User: What is the target, and where does the binder sit on it?

Advisor: It is an HPt domain-containing protein from Paracoccaceae. The site is mostly helical, with hydrophobic side chains among many acidic ones. The structures and binding changes here all come from a model's assessment of predicted interfaces, and none is measured.

User: Here is the target sequence: MGNPREAPVIDRERLQELRHEIGEEDFAEVVTMFLDEMRASLQDLRNTPAMAGQDALHGLRGSALNLGFTDFADACTKAEHRAAAGQPVDVVYLDWLFSESVSSVRTDLPATVA

And the starting design, a 74-residue minibinder: NEEEEIRRVIRRIFSRNKILLDLFDFFVYLLRRARRNGDPEEFRRVFRLAVRIFRRRLPPEPFLEVVRFLLLLA

Computed backbone of the complex, before any changes:
Amino acid sequence: MGNPREAPVIDRERLQELRHEIGEEDFAEVVTMFLDEMRASLQDLRNTPAMAGQDALHGLRGSALNLGFTDFADACTKAEHRAAAGQPVDVVYLDWLFSESVSSVRTDLPATVA
Amino acid sequence: NEEEEIRRVIRRIFSRNKILLDLFDFFVYLLRRARRNGDPEEFRRVFRLAVRIFRRRLPPEPFLEVVRFLLLLA
Repeated sequence: MGNPREAPVIDRERLQELRHEIGEEDFAEVVTMFLDEMRASLQDLRNTPAMAGQDALHGLRGSALNLGFTDFADACTKAEHRAAAGQPVDVVYLDWLFSESVSSVRTDLPATVA
Repeated sequence: NEEEEIRRVIRRIFSRNKILLDLFDFFVYLLRRARRNGDPEEFRRVFRLAVRIFRRRLPPEPFLEVVRFLLLLA
């Protein structure tokens, strides 16, 4: 049995500020865009890590910061450093942290965003 | 030069709104990626979304400056 992991650090006020700034209509579409881009970038990392490494991680970090996924953004920064040093990126961990981050803010997201 | 001047104007437009600045920077990233990938449908999709959001949130003159910059990426 593995040890329980701490919940990811999320800047919840960032999501609220985004919603307030662009309005509910655009918030749903923009959040969907960020999540879709993050899912696609994670897929790129799984399929072609050498080609998708630093560019995919850069995009993941940008999306994470916009959504307030602070721990995920930190993990992307560390993964960028590892990739620059020729070290492998732990995509399984990033996948897990993404899922936990989304789960952590589910009530703040539009109902149609998964 | 012109591109550097436009970039300075854009940073001034968003200097007091980190949310919109972060969105702008990410839209620029996506547009540049679509160009690198030769994906005009993706470029158009991102461009339309960016224009819609900034048209709603900026006065007309700053909005036109943002659109002018995004068009340089085309």

How do they meet?

Advisor: The binder's second helix lays I19, L23 and F26 against the target, around L18 and F34. Its third helix brings arginines to the target's acidic E25, D26 and E29.

User: The first step swaps F26L and R52F in the binder. What happens?

Advisor: The design ranks far worse than the start. Leucine keeps the target's F34, G62 and S63 but loses G59. F52 only rests against the target's D26, where arginine formed salt bridges with D26 and E29. Either loss could be responsible.

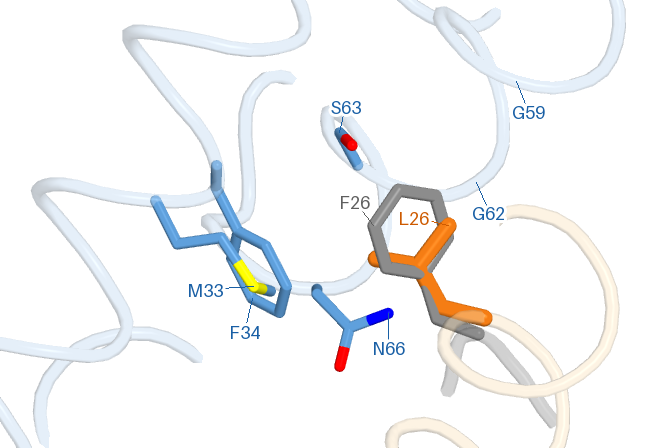
F26L near the target's F34, G59, G62 and S63, with the old side chain gray, the new one orange and target residues blue. In every panel, a dashed line is a polar contact in that particular model; the discussion ignores those that don't recur across predictions.

User: What about K18R with R56K?

Advisor: The ranking hardly moves, so the start stays. R18 avoids the lysine's close approach to the target's like-charged R14. K56 keeps the salt bridge to the target's D26 but drops the one to E25.

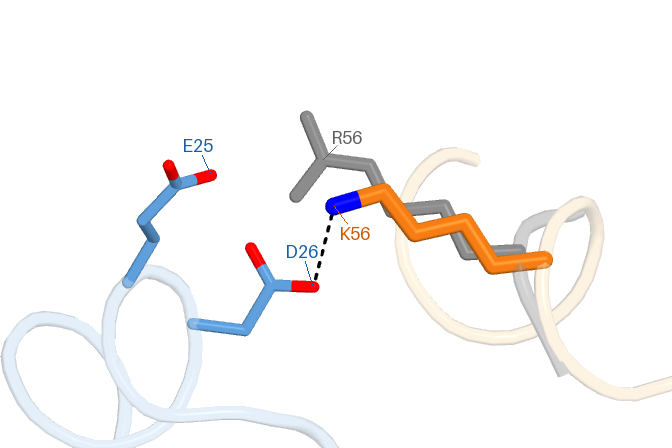
R56K beside the target's E25 and D26.

User: And D22G with R45E?

Advisor: These are level with the start in silico and are not kept. Glycine trades a salt bridge with the target's R14 for a backbone hydrogen bond to N66, perhaps an even exchange. Binder position 45 has no steady contact either way.

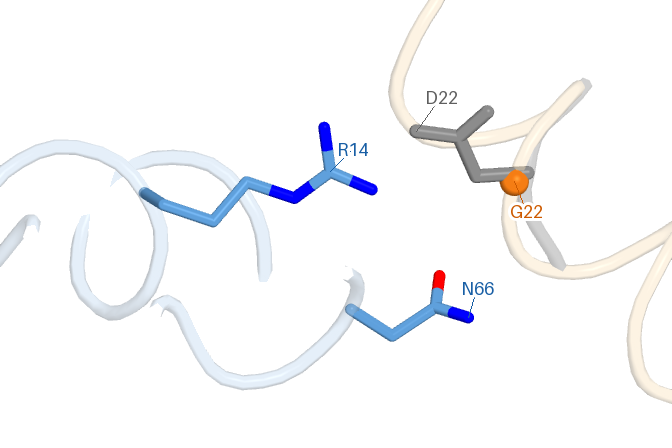
D22G with the target's R14 and N66.

User: Suppose R56K comes with N1S?

Advisor: By the model, binding is about as likely as before, and the start remains. The binder's first residue makes no lasting contact, and K56 again holds only the target's D26. The bridge to E25 looks dispensable.

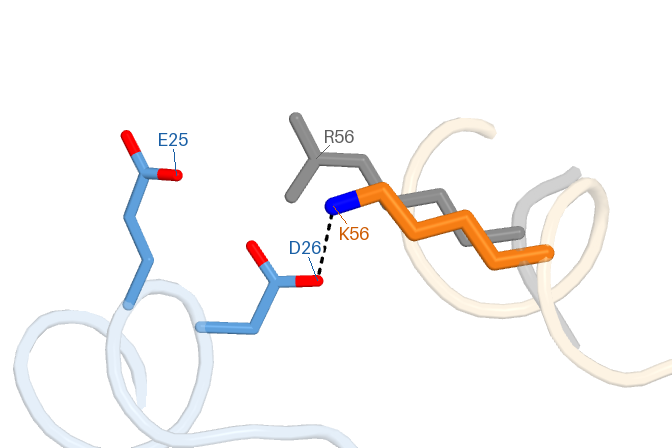
R56K and the target's acidic E25 and D26.

User: How do I19V and R33A fare?

Advisor: They rank about the same and are set aside. The shorter valine loses the target's E17 but still meets R14, L18 and E21. Alanine gives up the salt bridge to the target's E37, apparently at little cost.

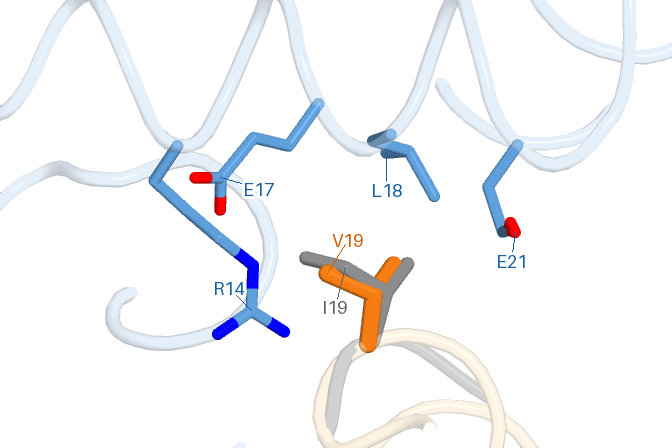
I19V among the target's R14, E17, L18 and E21.

User: The next step is L30V with R33K.

Advisor: This outperforms the start in silico and becomes the best design so far. V30 gives up leucine's packing on the target's M33 and E37, while K33 bridges to both E37 and D44. The binder's Y29 now reaches the target's E37, and its V46 reaches M33. Its F26 leaves the target's G59 and G62 and lies against M33, F34 and E37. A smaller side chain may let the helix settle differently, though neither swap is tested alone.

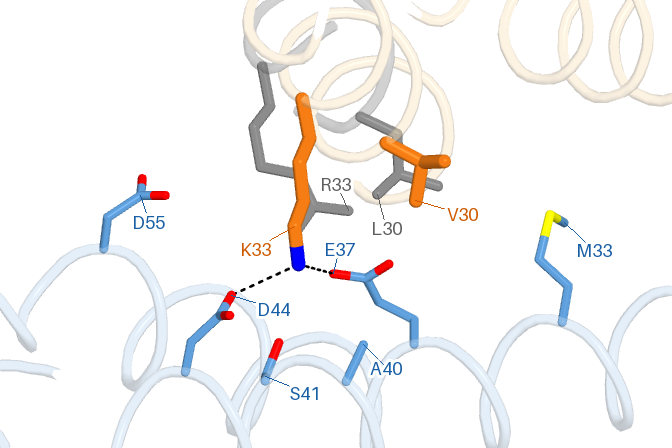
R33K and L30V facing the target's M33, E37, S41 and D44.

User: On that design, what do L20W and F27Y do?

Advisor: They make it far less likely to bind, by the model, and are dropped. W20 adds a hydrogen bond to the target's E21 and packing on I22, while Y27 stays on M33. These contacts don't explain the fall.

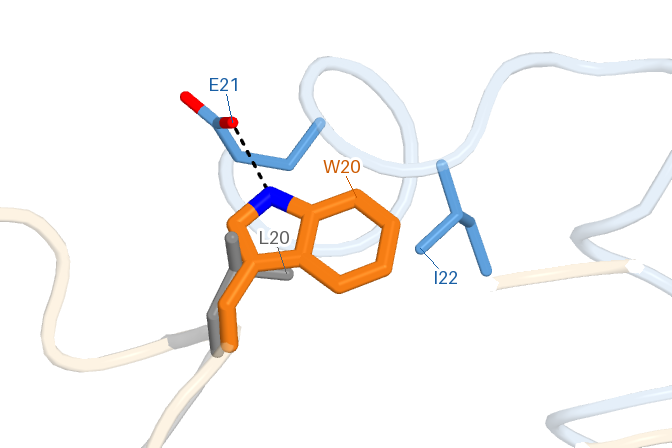
L20W next to the target's E21 and I22.

User: And F26W with V46W?

Advisor: The pair underperforms the best design so far in silico. W26 gains a hydrogen bond to the target's S63 but loses E37, and W46 remains on M33. The binder's F27 and Y29 also lose packing, so the larger rings may displace their neighbours.

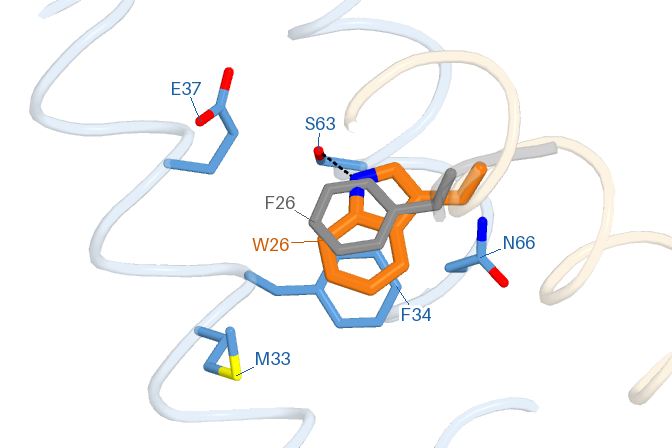
F26W near the target's M33, F34, E37 and S63.

User: What comes of F26I and I53R?

Advisor: They rank far worse. The model cannot place the binder with confidence, so there are no new contacts to read. Previously, F26 lay on the target's M33, F34 and E37, and I53 on D26. A branched side chain may replace the flat ring poorly, or another arginine may crowd the third helix.

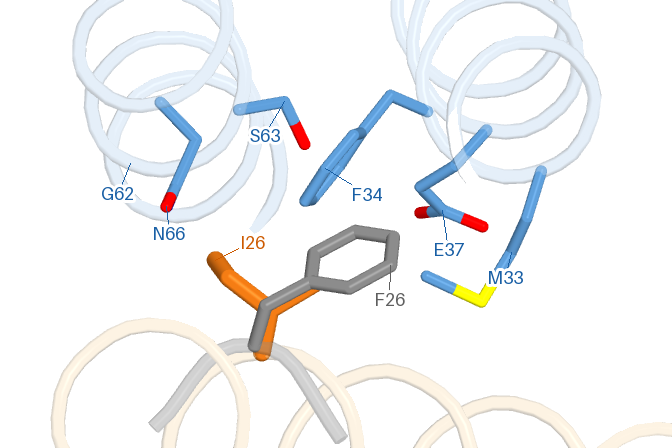
F26I with the target's M33, F34 and E37.

User: How about I19L and K33Y?

Advisor: Binding becomes less likely, by the model. Leucine touches the same target residues as isoleucine. Tyrosine replaces the salt bridges to the target's E37 and D44 with a hydrogen bond to D44, and the binder's Y29 leaves E37. The lost charge is a plausible cause, but is not isolated.

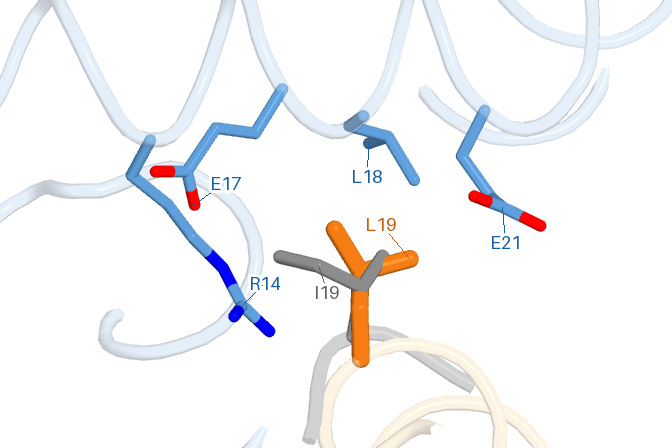
I19L against the target's R14, E17, L18 and E21.

User: What if the swaps are F27V and R36K?

Advisor: The result is a tie in silico, and neither is carried forward. V27 no longer reaches the target's M33, and K36 only grazes D55, where arginine made a salt bridge. Neither contact seems essential, although small gains elsewhere may compensate.

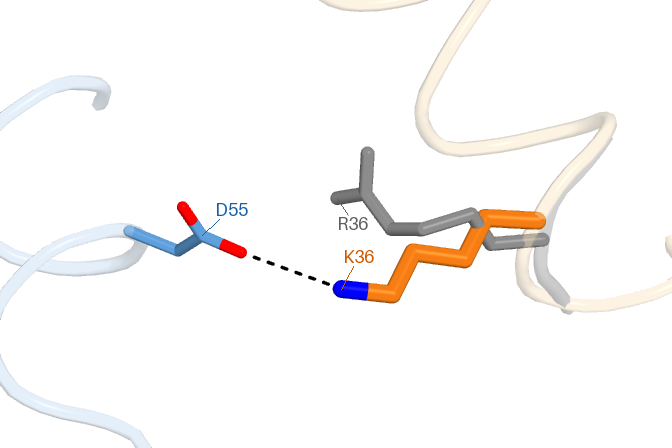
R36K beside the target's D55.

User: Now D22G with E42L?

Advisor: This ranks better and is the new best design so far. Glycine again exchanges the target's R14 for a backbone hydrogen bond to N66, while L42 has no steady contact. The binder's L23 gains the target's L18, its K33 gains S41 and its R45 gains M33, though its F27 slips from M33. Removing acidic E42 may suit this acidic surface. D22G was neutral with another partner in the starting design, so the credit remains unclear.

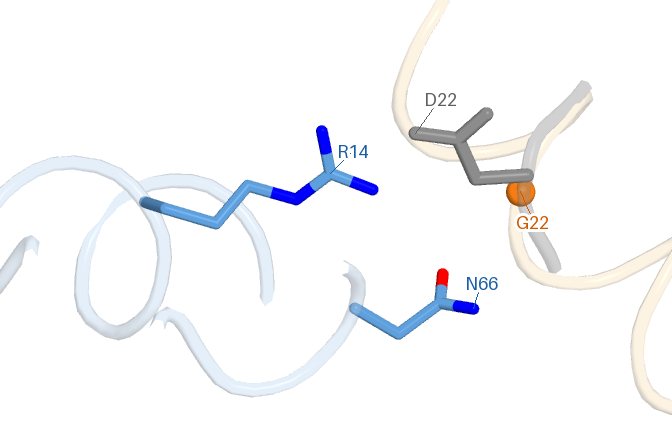
D22G shown with the target's R14 and N66.

User: From there, what do K18R and E41A change?

Advisor: The ranking is essentially unchanged, so neither stays. R18 forms a salt bridge with the target's E17 but also nears its positive R14, and the effects may cancel. Binder position 41 has no steady contact before or after.

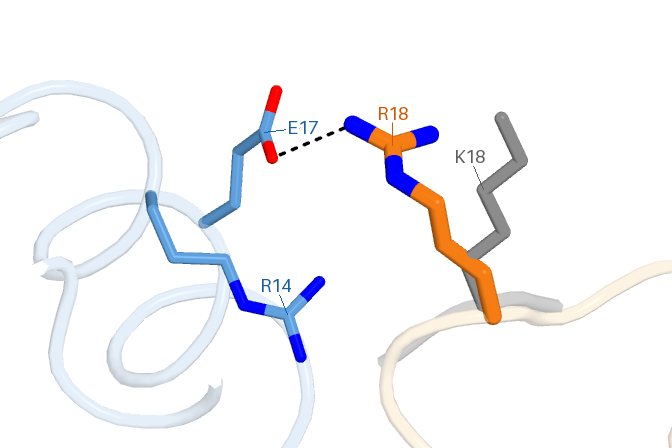
R18 from the K18R swap, near the target's R14 and E17.

User: And I19K with V46L?

Advisor: That design underperforms by a wide margin in silico. K19 keeps the target's E17 and E21 but loses R14 and L18. L46 still meets the target's M33, yet the binder's L49 loses it. Binder L23 also leaves L18, and R57 loses its bridge to the target's D26. A positive charge probably suits the spot by the target's L18 and R14 poorly, though V46L may contribute.

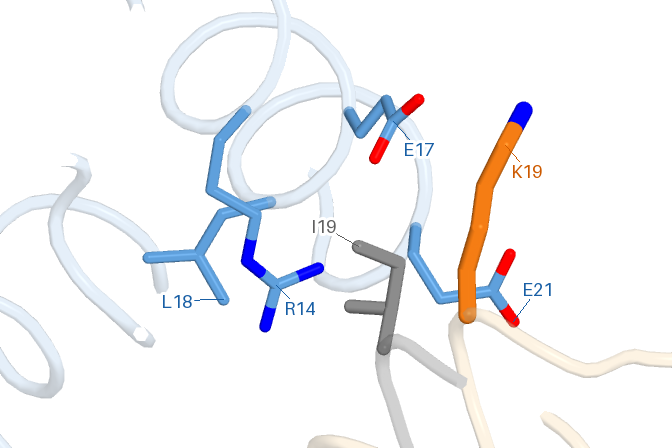
I19K among the target's R14, E17, L18 and E21.

User: What about F27I and R52V?

Advisor: They rank worse than the best design so far. I27, like the phenylalanine, only brushes the target's M33. V52 cannot form arginine's salt bridges to the target's D26 and E29, which seems the likelier cost.

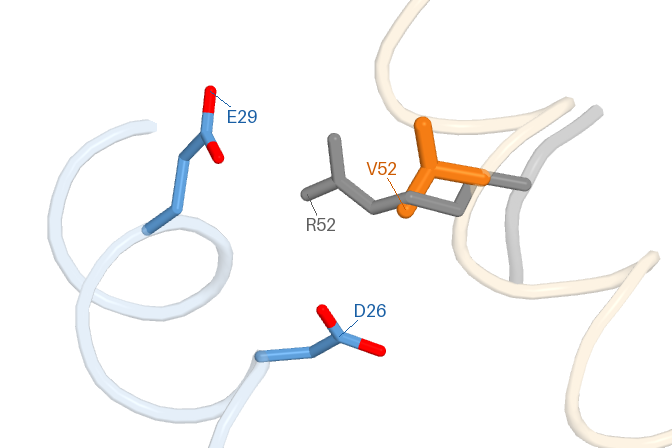
R52V facing the target's D26 and E29.

User: And F26Y with F27L?

Advisor: The design is less likely to bind, by the model. Y26 hydrogen-bonds to the target's S63 but leaves E37, as tryptophan did, while L27 packs on M33. The binder's Y29 and R45 lose packing, and its L23 shifts from the target's L18 to I22 and V30. The added hydroxyl may pull the helix out of position.

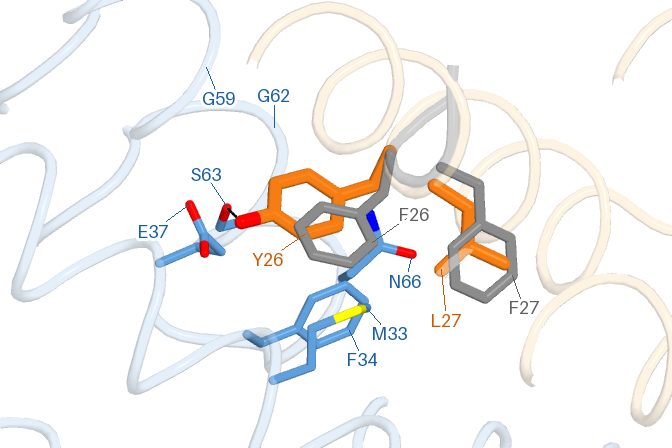
F26Y and F27L near the target's M33, F34, E37 and S63.

User: Which design comes out best overall?

Advisor: The one carrying L30V, R33K, D22G and E42L. It ranks better than the start, and its predicted interface is confident.

Its sequence is: NEEEEIRRVIRRIFSRNKILLGLFDFFVYVLRKARRNGDPELFRRVFRLAVRIFRRRLPPEPFLEVVRFLLLLA

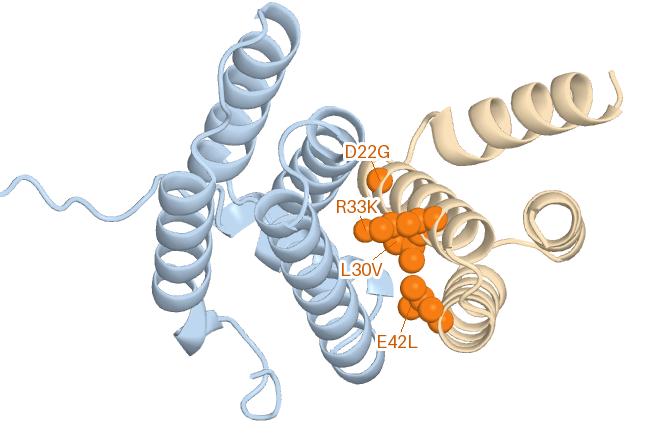
The whole final complex, with the target pale blue, the binder pale orange and side chains that differ from the start as orange spheres.

User: So what does this target want from a binder?

Advisor: The predictions favor a hydrophobic core: an aliphatic side chain at binder position 19 against the target's L18, leucine at 23 between L18 and F34, and phenylalanine at 26 on M33 and F34. The binder's V46 and L49 also cover the target's M33.

Around that core they favor positive charges, with binder K33 reaching the target's E37 and D44, and binder R52, R56 and R57 gathered around D26. Small residues at binder positions 22 and 30 and an uncharged one at 42 belong to the improved designs, while 18, 36 and 56 accept either lysine or arginine.

Because the swaps come in pairs, the cautions are inferences. The predictions argue against replacing the binder's F26, putting lysine at 19, removing the charge at 52, or adding bulky aromatics at 20, 33 or 46, even when a new hydrogen bond appears.